Tuning a nanobody against a fibronectin type-III domain

A site made of beta strands and their neighbouring loops poses a mixed chemical problem. Here valines and a tyrosine lie among acidic residues, serines and a lysine, so a binder has to cover nonpolar surface without stranding the polar groups beside it. The target is a fibronectin type-III domain-containing protein from Euteleosteomorpha, possibly just one domain of it, and the binder is a nanobody. All structures and binding outcomes here come from computation, and none has been measured.

Target sequence: MDPPKEMTVSYATEDSVTISWLRPFAPFDYYKMSCQSARGPVDSVVIDNNVTNYTLSSLHSATEYEINLNAVRGSQESKSITTSVFTGLTSDPLLSFLTPYDPVLPQL

Starting nanobody: EVQLVESGGGVVQPGGSLRLSCVASRIIFSRSIMAWYRQTPGNQRDWLATIGNSGRAYYADSVKGRFTVSRDNAKNTVYLQMNSLRPEDTALYYCRDDNYYYWGQGTLVTVSS

Computed backbone of the complex, before any changes:
């Protein structure tokens, strides 16, 4: 069975990341997405087979995560595709006042 | 280290019902994908069911409609309700953590007259 395709990071905040991808061709039951920082535990989520994006939440700020995604059918799993993403800095109200302007900084 | 402990196995008549439990320790259970497998002597472990962290469940065709997987995150427990049991359901039943692929020790189910 073929993996998901063209995984990209479409958006990241200080505590979340939004991932997009293309659906595999072969039939499957669900996606498995895993998320891990360098020395952190692996977190896994089950994602319905009818979507092609997902937002991982409750992440640590200013942290690099490795994101893996594969398709699952029963006991069979496709190969994973992988991307890395950084979460942003904490949206500290004091930091917002210290920077005169940042129109691209995500809101809490 | 992660520990998974199955219980609830036993001897039951054909057509009967049994509920298995698997208690997980030393994992963040609400973040775990959990699965049930079974094994007969001389064979590899067969997948039966998977339950995601949100409670959505997936089943092998051989047990769909007869078995139900559920979870109680407050008790760190996954359950397998087995109905309409048949002699061919006789096996050692395992739970598995699909995050790190840890296995339990298994609980024996025997379906016989």
């Amino acid at each position: 069975m073929d993996p998901p395709k063209e995984m990209t990071v479409s958006y990241a905040t200080e505590d979340s990341v939004t991932i997009s991808w293309l659906r595999p061709f072969a039939p499957f039951d669900y996606y498995k997405m895993s998320c891990q920082s360098a020395r952190g535990p692996v977190d896994s989520v089950v994602i319905d087979n009818n979507v092609t994006n997902y937002t991982l939440s409750s992440l640590h700020s200013a942290t690099e995560y490795e994101i893996n995604l594969n398709a699952v059918r029963g006991s069979q799993e496709s190969k994973s595709i992988t991307t890395s993403v950084f979460t942003g800095l904490t949206s500290d109200p004091l930091l917002s006042f210290l920077t005169p302007y940042d129109p691209v900084l995500p809101q809490l | 280290e992660v520990q998974l402990v199955e219980s609830g196995g036993g001897v039951v008549q054909p057509g009967g019902s049994l509920r298995l439990s698997c208690v997980a320790s030393r994992i963040i259970f609400s973040r775990s994908i959990m699965a049930w497998y079974r094994q007969t002597p001389g064979n590899q472990r067969d997948w039966l069911a998977t339950i995601g962290n949100s409670g959505r469940a997936y089943y092998a065709d051989s047990v769909k409609g007869r078995f139900t997987v559920s979870r109680d995150n407050a008790k760190n427990t996954v359950y397998l309700q087995m109905n309409s049991l048949r002699p061919e359901d006789t096996a050692l039943y395992y739970c598995r953590d699909d995050n790190y692929y840890y296995w339990g020790q298994g609980t024996l189910v025997t379906v016989s007259s």

Numbering runs sequentially along each chain, not by an antibody scheme. In the starting model, binder R31 and I33 in CDR1 meet target D43, K32, S44 and V46. Binder T50, R56 and Y58 in CDR2 cover target Y30, V46 and D48. The nanobody's framework W47 rests on target G74 and S75, and its CDR3 residue Y101 reaches target K32 and E77. This design is the first lead.

Round 1 changes R to W at position 31 and Y to G at position 101. The arginine forms a salt bridge with target D43, and the tyrosine hydrogen bonds to target K32 and E77. The pair is predicted to weaken binding and is dropped. No reliable pose emerges, and either lost polar interaction could be responsible.

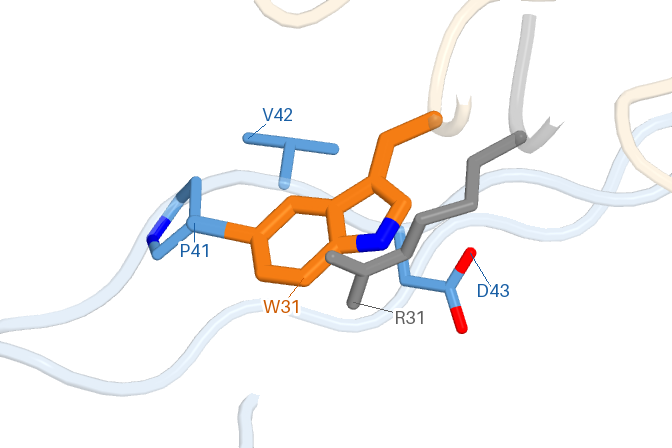
R to W at position 31 near target P41, V42 and D43, with the old side chain gray, the new one orange and target residues blue. The close-ups each come from a single predicted structure, whose polar contacts are dashed; the discussion ignores those that don't recur across predictions.

Round 2 changes I to D at position 33 and N to E at position 53, in CDR2. The isoleucine lies against target K32, S44 and V46, while the asparagine grazes target S44 to V46. This is predicted to impair binding severely, and the pose is uncertain. Adding two carboxylates near valines may be costly. The lead stands.

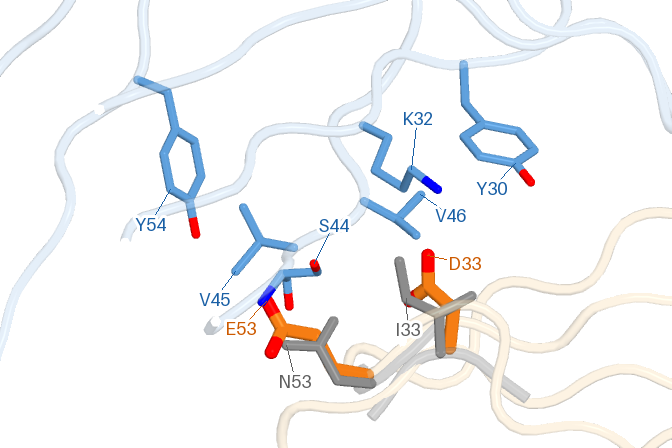
I to D at position 33 and N to E at position 53, overlaid on the earlier pose near target K32, S44, V45 and V46.

Round 3 changes only Y to L at position 101, the partner of target K32 and E77. Leucine is predicted to weaken binding and is not kept. The model cannot place this variant confidently, but a leucine side chain cannot supply the tyrosine's hydrogen bonds, which is a likely cause.

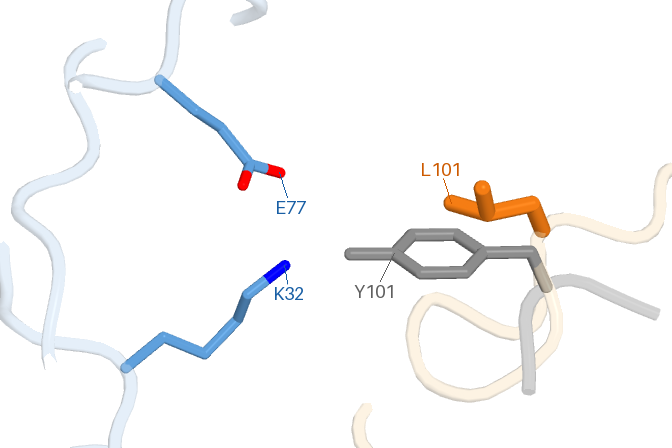
Y to L at position 101, with target K32 and E77.

Round 4 changes Y to N at position 58, whose ring sits against target Y30 and V46. The change is predicted to weaken binding greatly and is discarded. There is no dependable pose, though a small amide probably cannot cover this patch as a ring does.

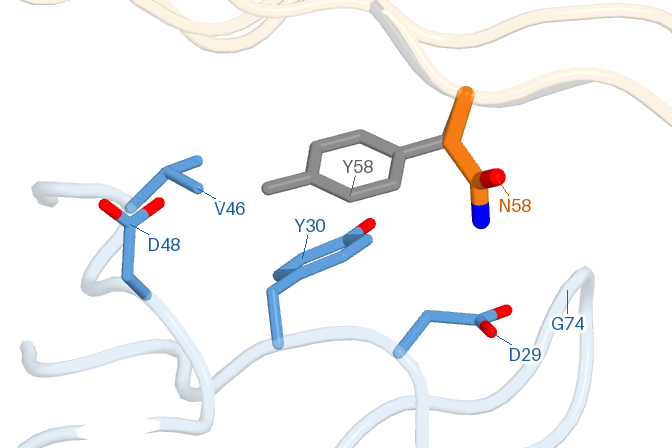
Y to N at position 58, overlaid on the earlier pose near target D29, Y30 and V46.

Round 5 changes D to W at position 98, a CDR3 residue that only brushes target K32. Tryptophan is predicted to impair binding sharply, with no settled pose, so the lead stays. That faint contact does not explain the loss, though the indole may be too bulky.

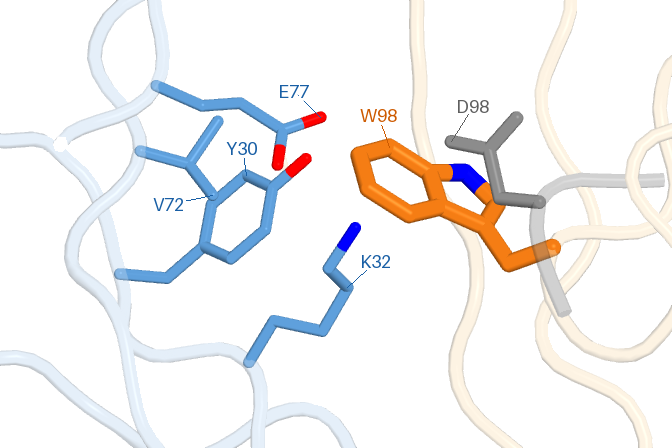
D to W at position 98, with target Y30, K32, V72 and E77.

Round 6 changes I to T at position 28 and S to T at position 32. Neither CDR1 residue has a steady target contact. Together they are predicted to strengthen binding greatly, and the variant becomes the current lead. Binder T28 still has no steady partner and T32 just grazes target S44, but hydrogen bonds appear elsewhere. Binder R31 pairs backbone to backbone with target S44, and binder N53 and N99 bond to the backbones of target S44 and V42, respectively. The threonines may help seat the loops, although neither can be credited alone.

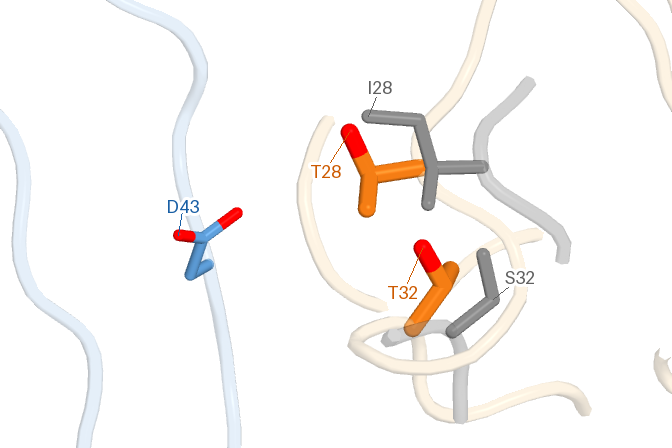
I to T at position 28 and S to T at position 32, with target D43.

Round 7 changes T to Q at position 28, which lacks a steady contact, and Y to H at position 101, which bonds to target K32 and E77. The combination is predicted to weaken binding markedly and is set aside. With the pose unresolved, one guess is that histidine is too short to reach both partners.

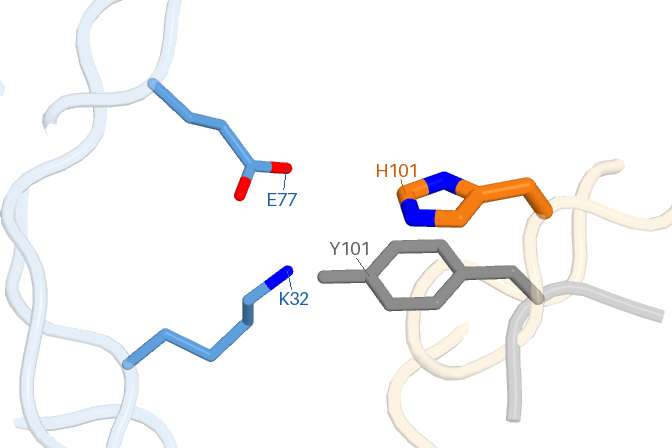
Y to H at position 101, with target K32 and E77.

Round 8 changes R to N at position 31, where arginine has its salt bridge to target D43 and its backbone bond to target S44. Asparagine is predicted to improve binding and joins the current lead. It keeps the backbone bond and lies against target D43 with a hydrogen bond, while binder Y101 settles against target E77. A short neutral amide may fit here at less cost than a long, flexible arginine.

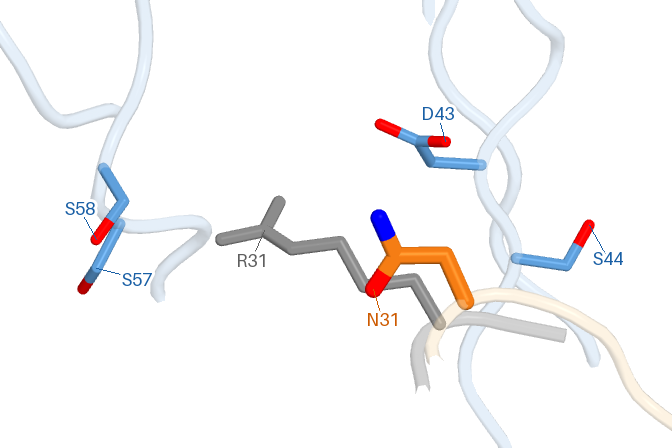
R to N at position 31, with target D43 and S44.

Round 9 changes R to Q at position 56 and Y to F at position 58. The arginine makes a salt bridge with target D48, and the tyrosine covers target Y30 and V46. The pair is predicted to strengthen binding, and both are carried forward. Binder Q56 now leans on target V46, F58 extends the ring's contacts to target D29, and binder N53 bonds to the backbone of target V46. Closer packing seems to outweigh the lost salt bridge, but each change's share is unknown.

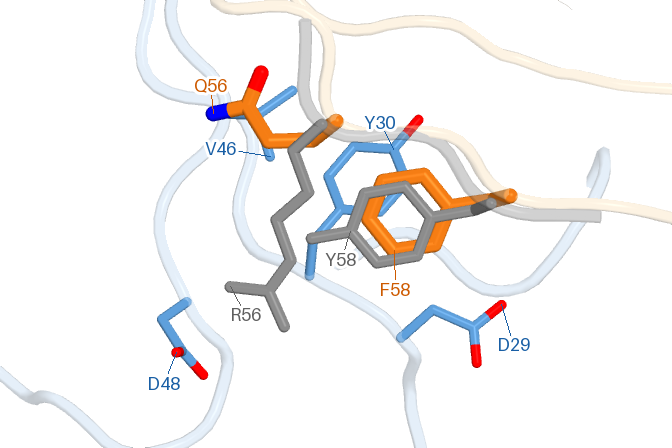
R to Q at position 56 and Y to F at position 58, with target D29, Y30, V46 and D48.

Round 10 changes N to R at position 31 and Y to T at position 100, in CDR3. The asparagine engages target D43 and S44, while the tyrosine rests on target V42 and bonds to its backbone. This is predicted to impair binding heavily and is rejected. The arginine shifts to target V42, the threonine finds no steady partner, and binder N53 and N99 lose bonds to the target backbone. New contacts with target Y30 apparently do not compensate.

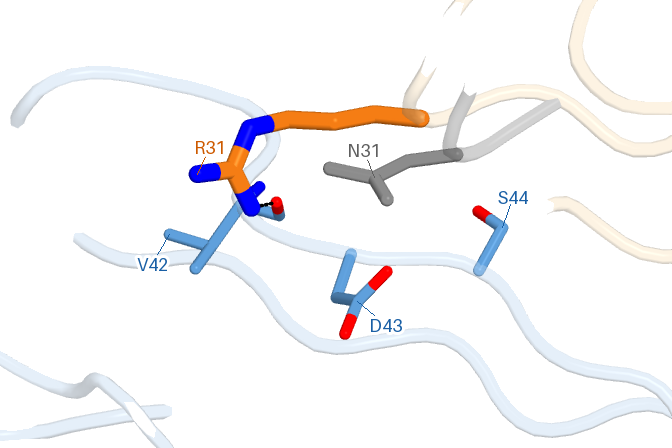
N to R at position 31, with target V42, D43 and S44.

Round 11 changes T to S at position 32, which brushes target S44, and Y to W at position 101, which engages target K32 and E77. The two are predicted to weaken binding greatly, and neither is kept. No trustworthy pose results. Losing the tyrosine hydroxyl, altering the shape of CDR1, or both could be at work.

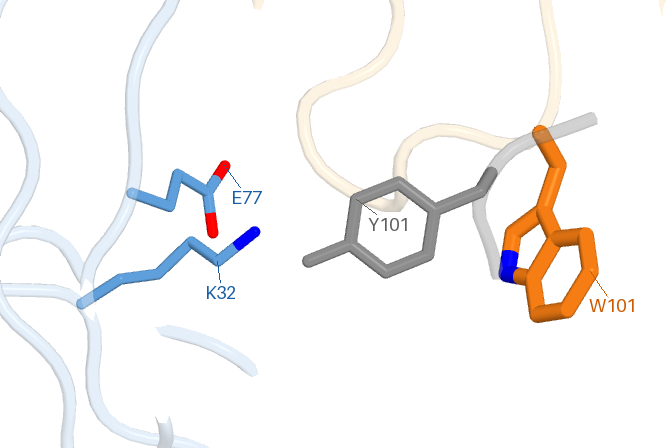
Y to W at position 101, with target K32 and E77.

Round 12 changes G to F at position 52, in CDR2, and Y to W at position 100. The glycine skims target V46, and the tyrosine holds target V42. These larger residues are predicted to impair binding severely, so the current lead stays. Crowding is plausible, but there is no firm pose to confirm it.

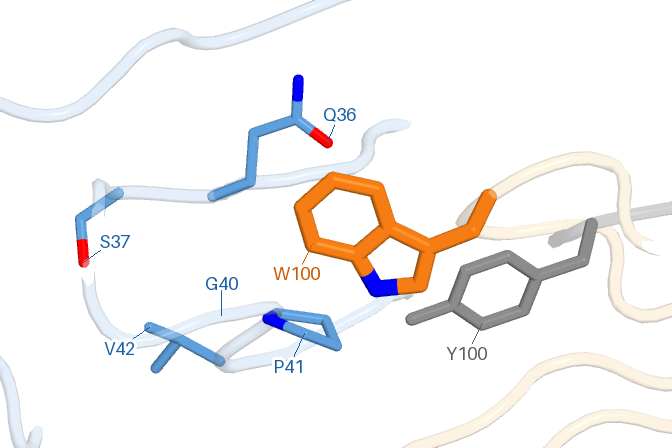
Y to W at position 100, with target G40, P41 and V42.

Round 13 changes N to S at position 99 in CDR3, which hydrogen bonds to target S44 and the backbone of target V42. This single change is predicted to weaken binding sharply and is dropped. Serine scarcely reaches target S44, and binder N31 loses target D43 and its backbone pairing with target S44, though it makes a different bond there. Binder W47 and T50 gain contacts with target Y30. The longer amide probably keeps both CDR3 and CDR1 aligned on the strand.

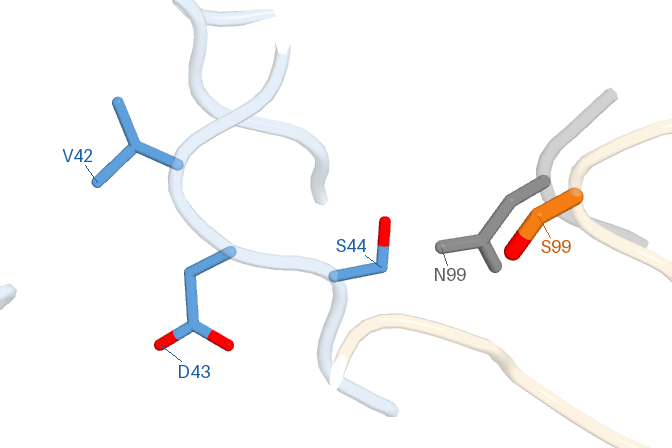
N to S at position 99, with target V42, D43 and S44.

Round 14 changes Y to I at position 100 and Y to E at position 101, the rings that meet target V42, K32 and E77. Replacing both is predicted to impair binding greatly, and the lead is unchanged. The pose is uncertain, but isoleucine has no hydroxyl, and glutamate may be repelled by target E77.

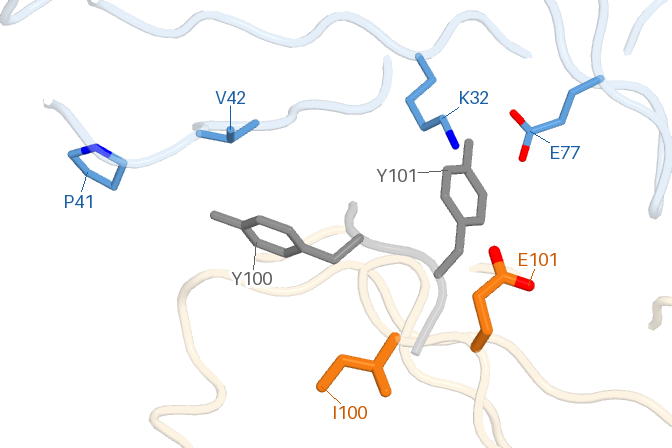
Y to I at position 100 and Y to E at position 101, with target K32, P41, V42 and E77.

Round 15 changes N to R at position 31, the partner of target D43 and S44, and N to S at position 53, which touches target V45 and bonds to the backbone of target V46. The pair is predicted to weaken binding substantially and is discarded. Arginine moves onto target V42 and serine bonds to target D43 and S44, while binder N99 and Y100 lose their hold on target V42. The new contacts seem to come at the expense of CDR3.

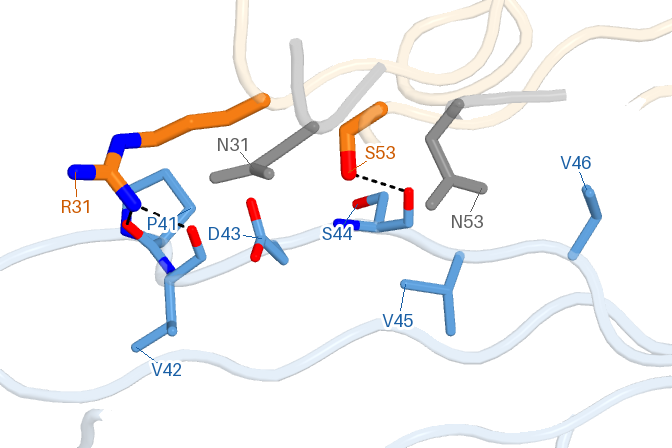
N to R at position 31 and N to S at position 53, with target P41 through V46.

Round 16 changes Y to W at position 100 alone, replacing the ring that contacts target V42 and bonds to its backbone. Tryptophan is predicted to impair binding strongly and is not adopted. It makes no steady contact, and binder Y101 no longer rests against target E77. Aromatic character alone appears insufficient.

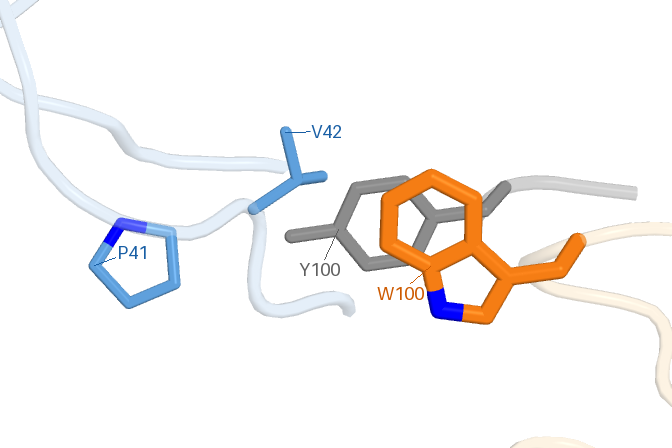
Y to W at position 100, with target P41 and V42.

Round 17 changes T to I at position 28 and R to N at position 96, in CDR3. The threonine now grazes target P41 and D43, and the arginine grazes target E77. Together the changes are predicted to weaken binding greatly, with no reliable pose, and are dropped. Such slight contacts do not explain the result.

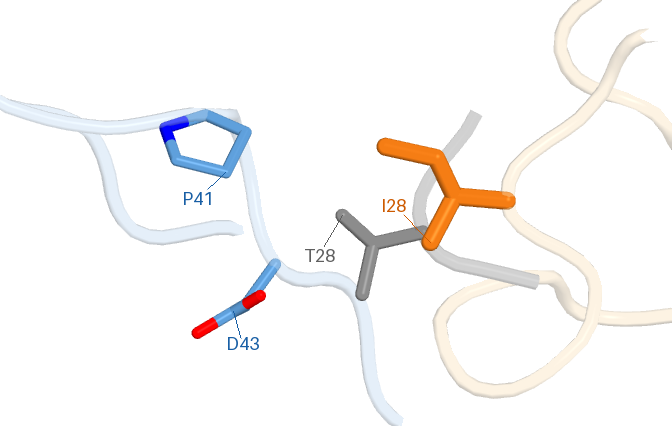
T to I at position 28, with target P41 and D43.

Round 18 changes G to S at position 52, which skims target V46, and Y to L at position 100, the partner of target V42. This is predicted to impair binding markedly, so the lead holds. Both new side chains lie against their valines, but leucine cannot bond to the backbone of target V42, and binder N53 loses target V45 and V46. Packing seems a poor substitute for those hydrogen bonds.

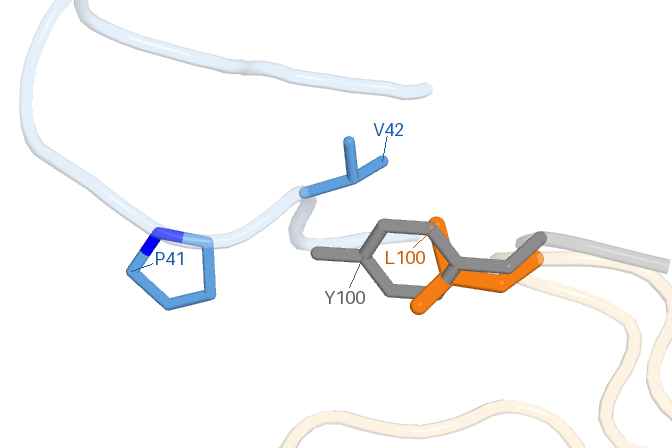
Y to L at position 100, with target P41 and V42.

Round 19 changes N to T at position 53, which meets target V45 and V46, and Y to R at position 101, which bonds to target K32 and E77. The combination is predicted to weaken binding severely and is rejected. No clear pose is found. Arginine might be repelled by target K32, or threonine might miss the backbone.

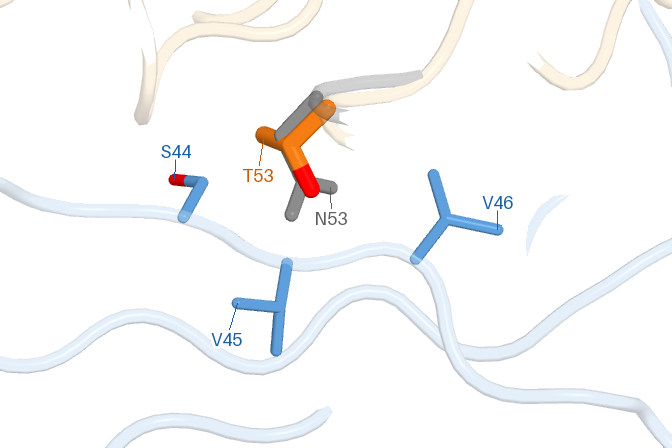
N to T at position 53, overlaid on the earlier pose near target S44, V45 and V46.

The best design is the lead from round 9. Its changes to T28, N31, T32, Q56 and F58 are together predicted to improve binding greatly over the start, and its interface is modelled with confidence.

Final nanobody: EVQLVESGGGVVQPGGSLRLSCVASRITFSNTIMAWYRQTPGNQRDWLATIGNSGQAFYADSVKGRFTVSRDNAKNTVYLQMNSLRPEDTALYYCRDDNYYYWGQGTLVTVSS

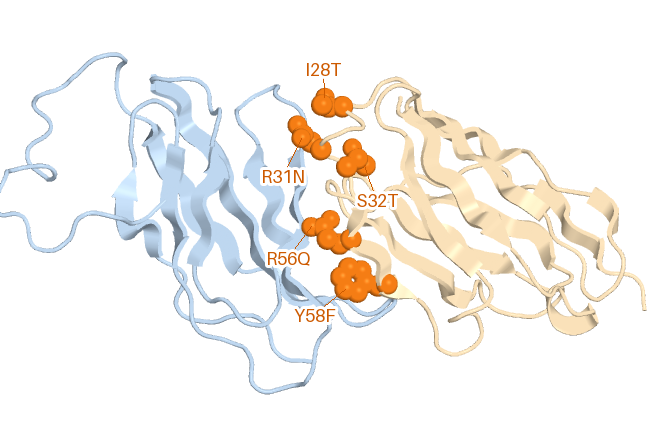
The whole final complex, with the target pale blue, the binder pale orange and side chains that differ from the start as orange spheres.

The predictions favor a binder that lines target V42 to V46 with neutral hydrogen-bonding groups, many directed at the backbone: asparagines at binder positions 31, 53 and 99, and tyrosine at 100. They favor another tyrosine at 101 for target K32 and E77, and an aromatic ring at 58 over target Y30 and V46, best seen as phenylalanine alongside glutamine at 56. Single changes support the preferences at 31, 99, 100 and 101 and the need for a ring at 58, whereas 53, 56 and the threonines at 28 and 32 are judged only in pairs. Binder I33, Y37 and W47 supply further packing, though the last two are never varied. The predictions disfavor replacing either tyrosine at 100 and 101, shortening the side chain at 99, restoring arginine at 31 or putting tryptophan at 98, and they do not reward extra contacts gained by giving up hydrogen bonds to the target backbone.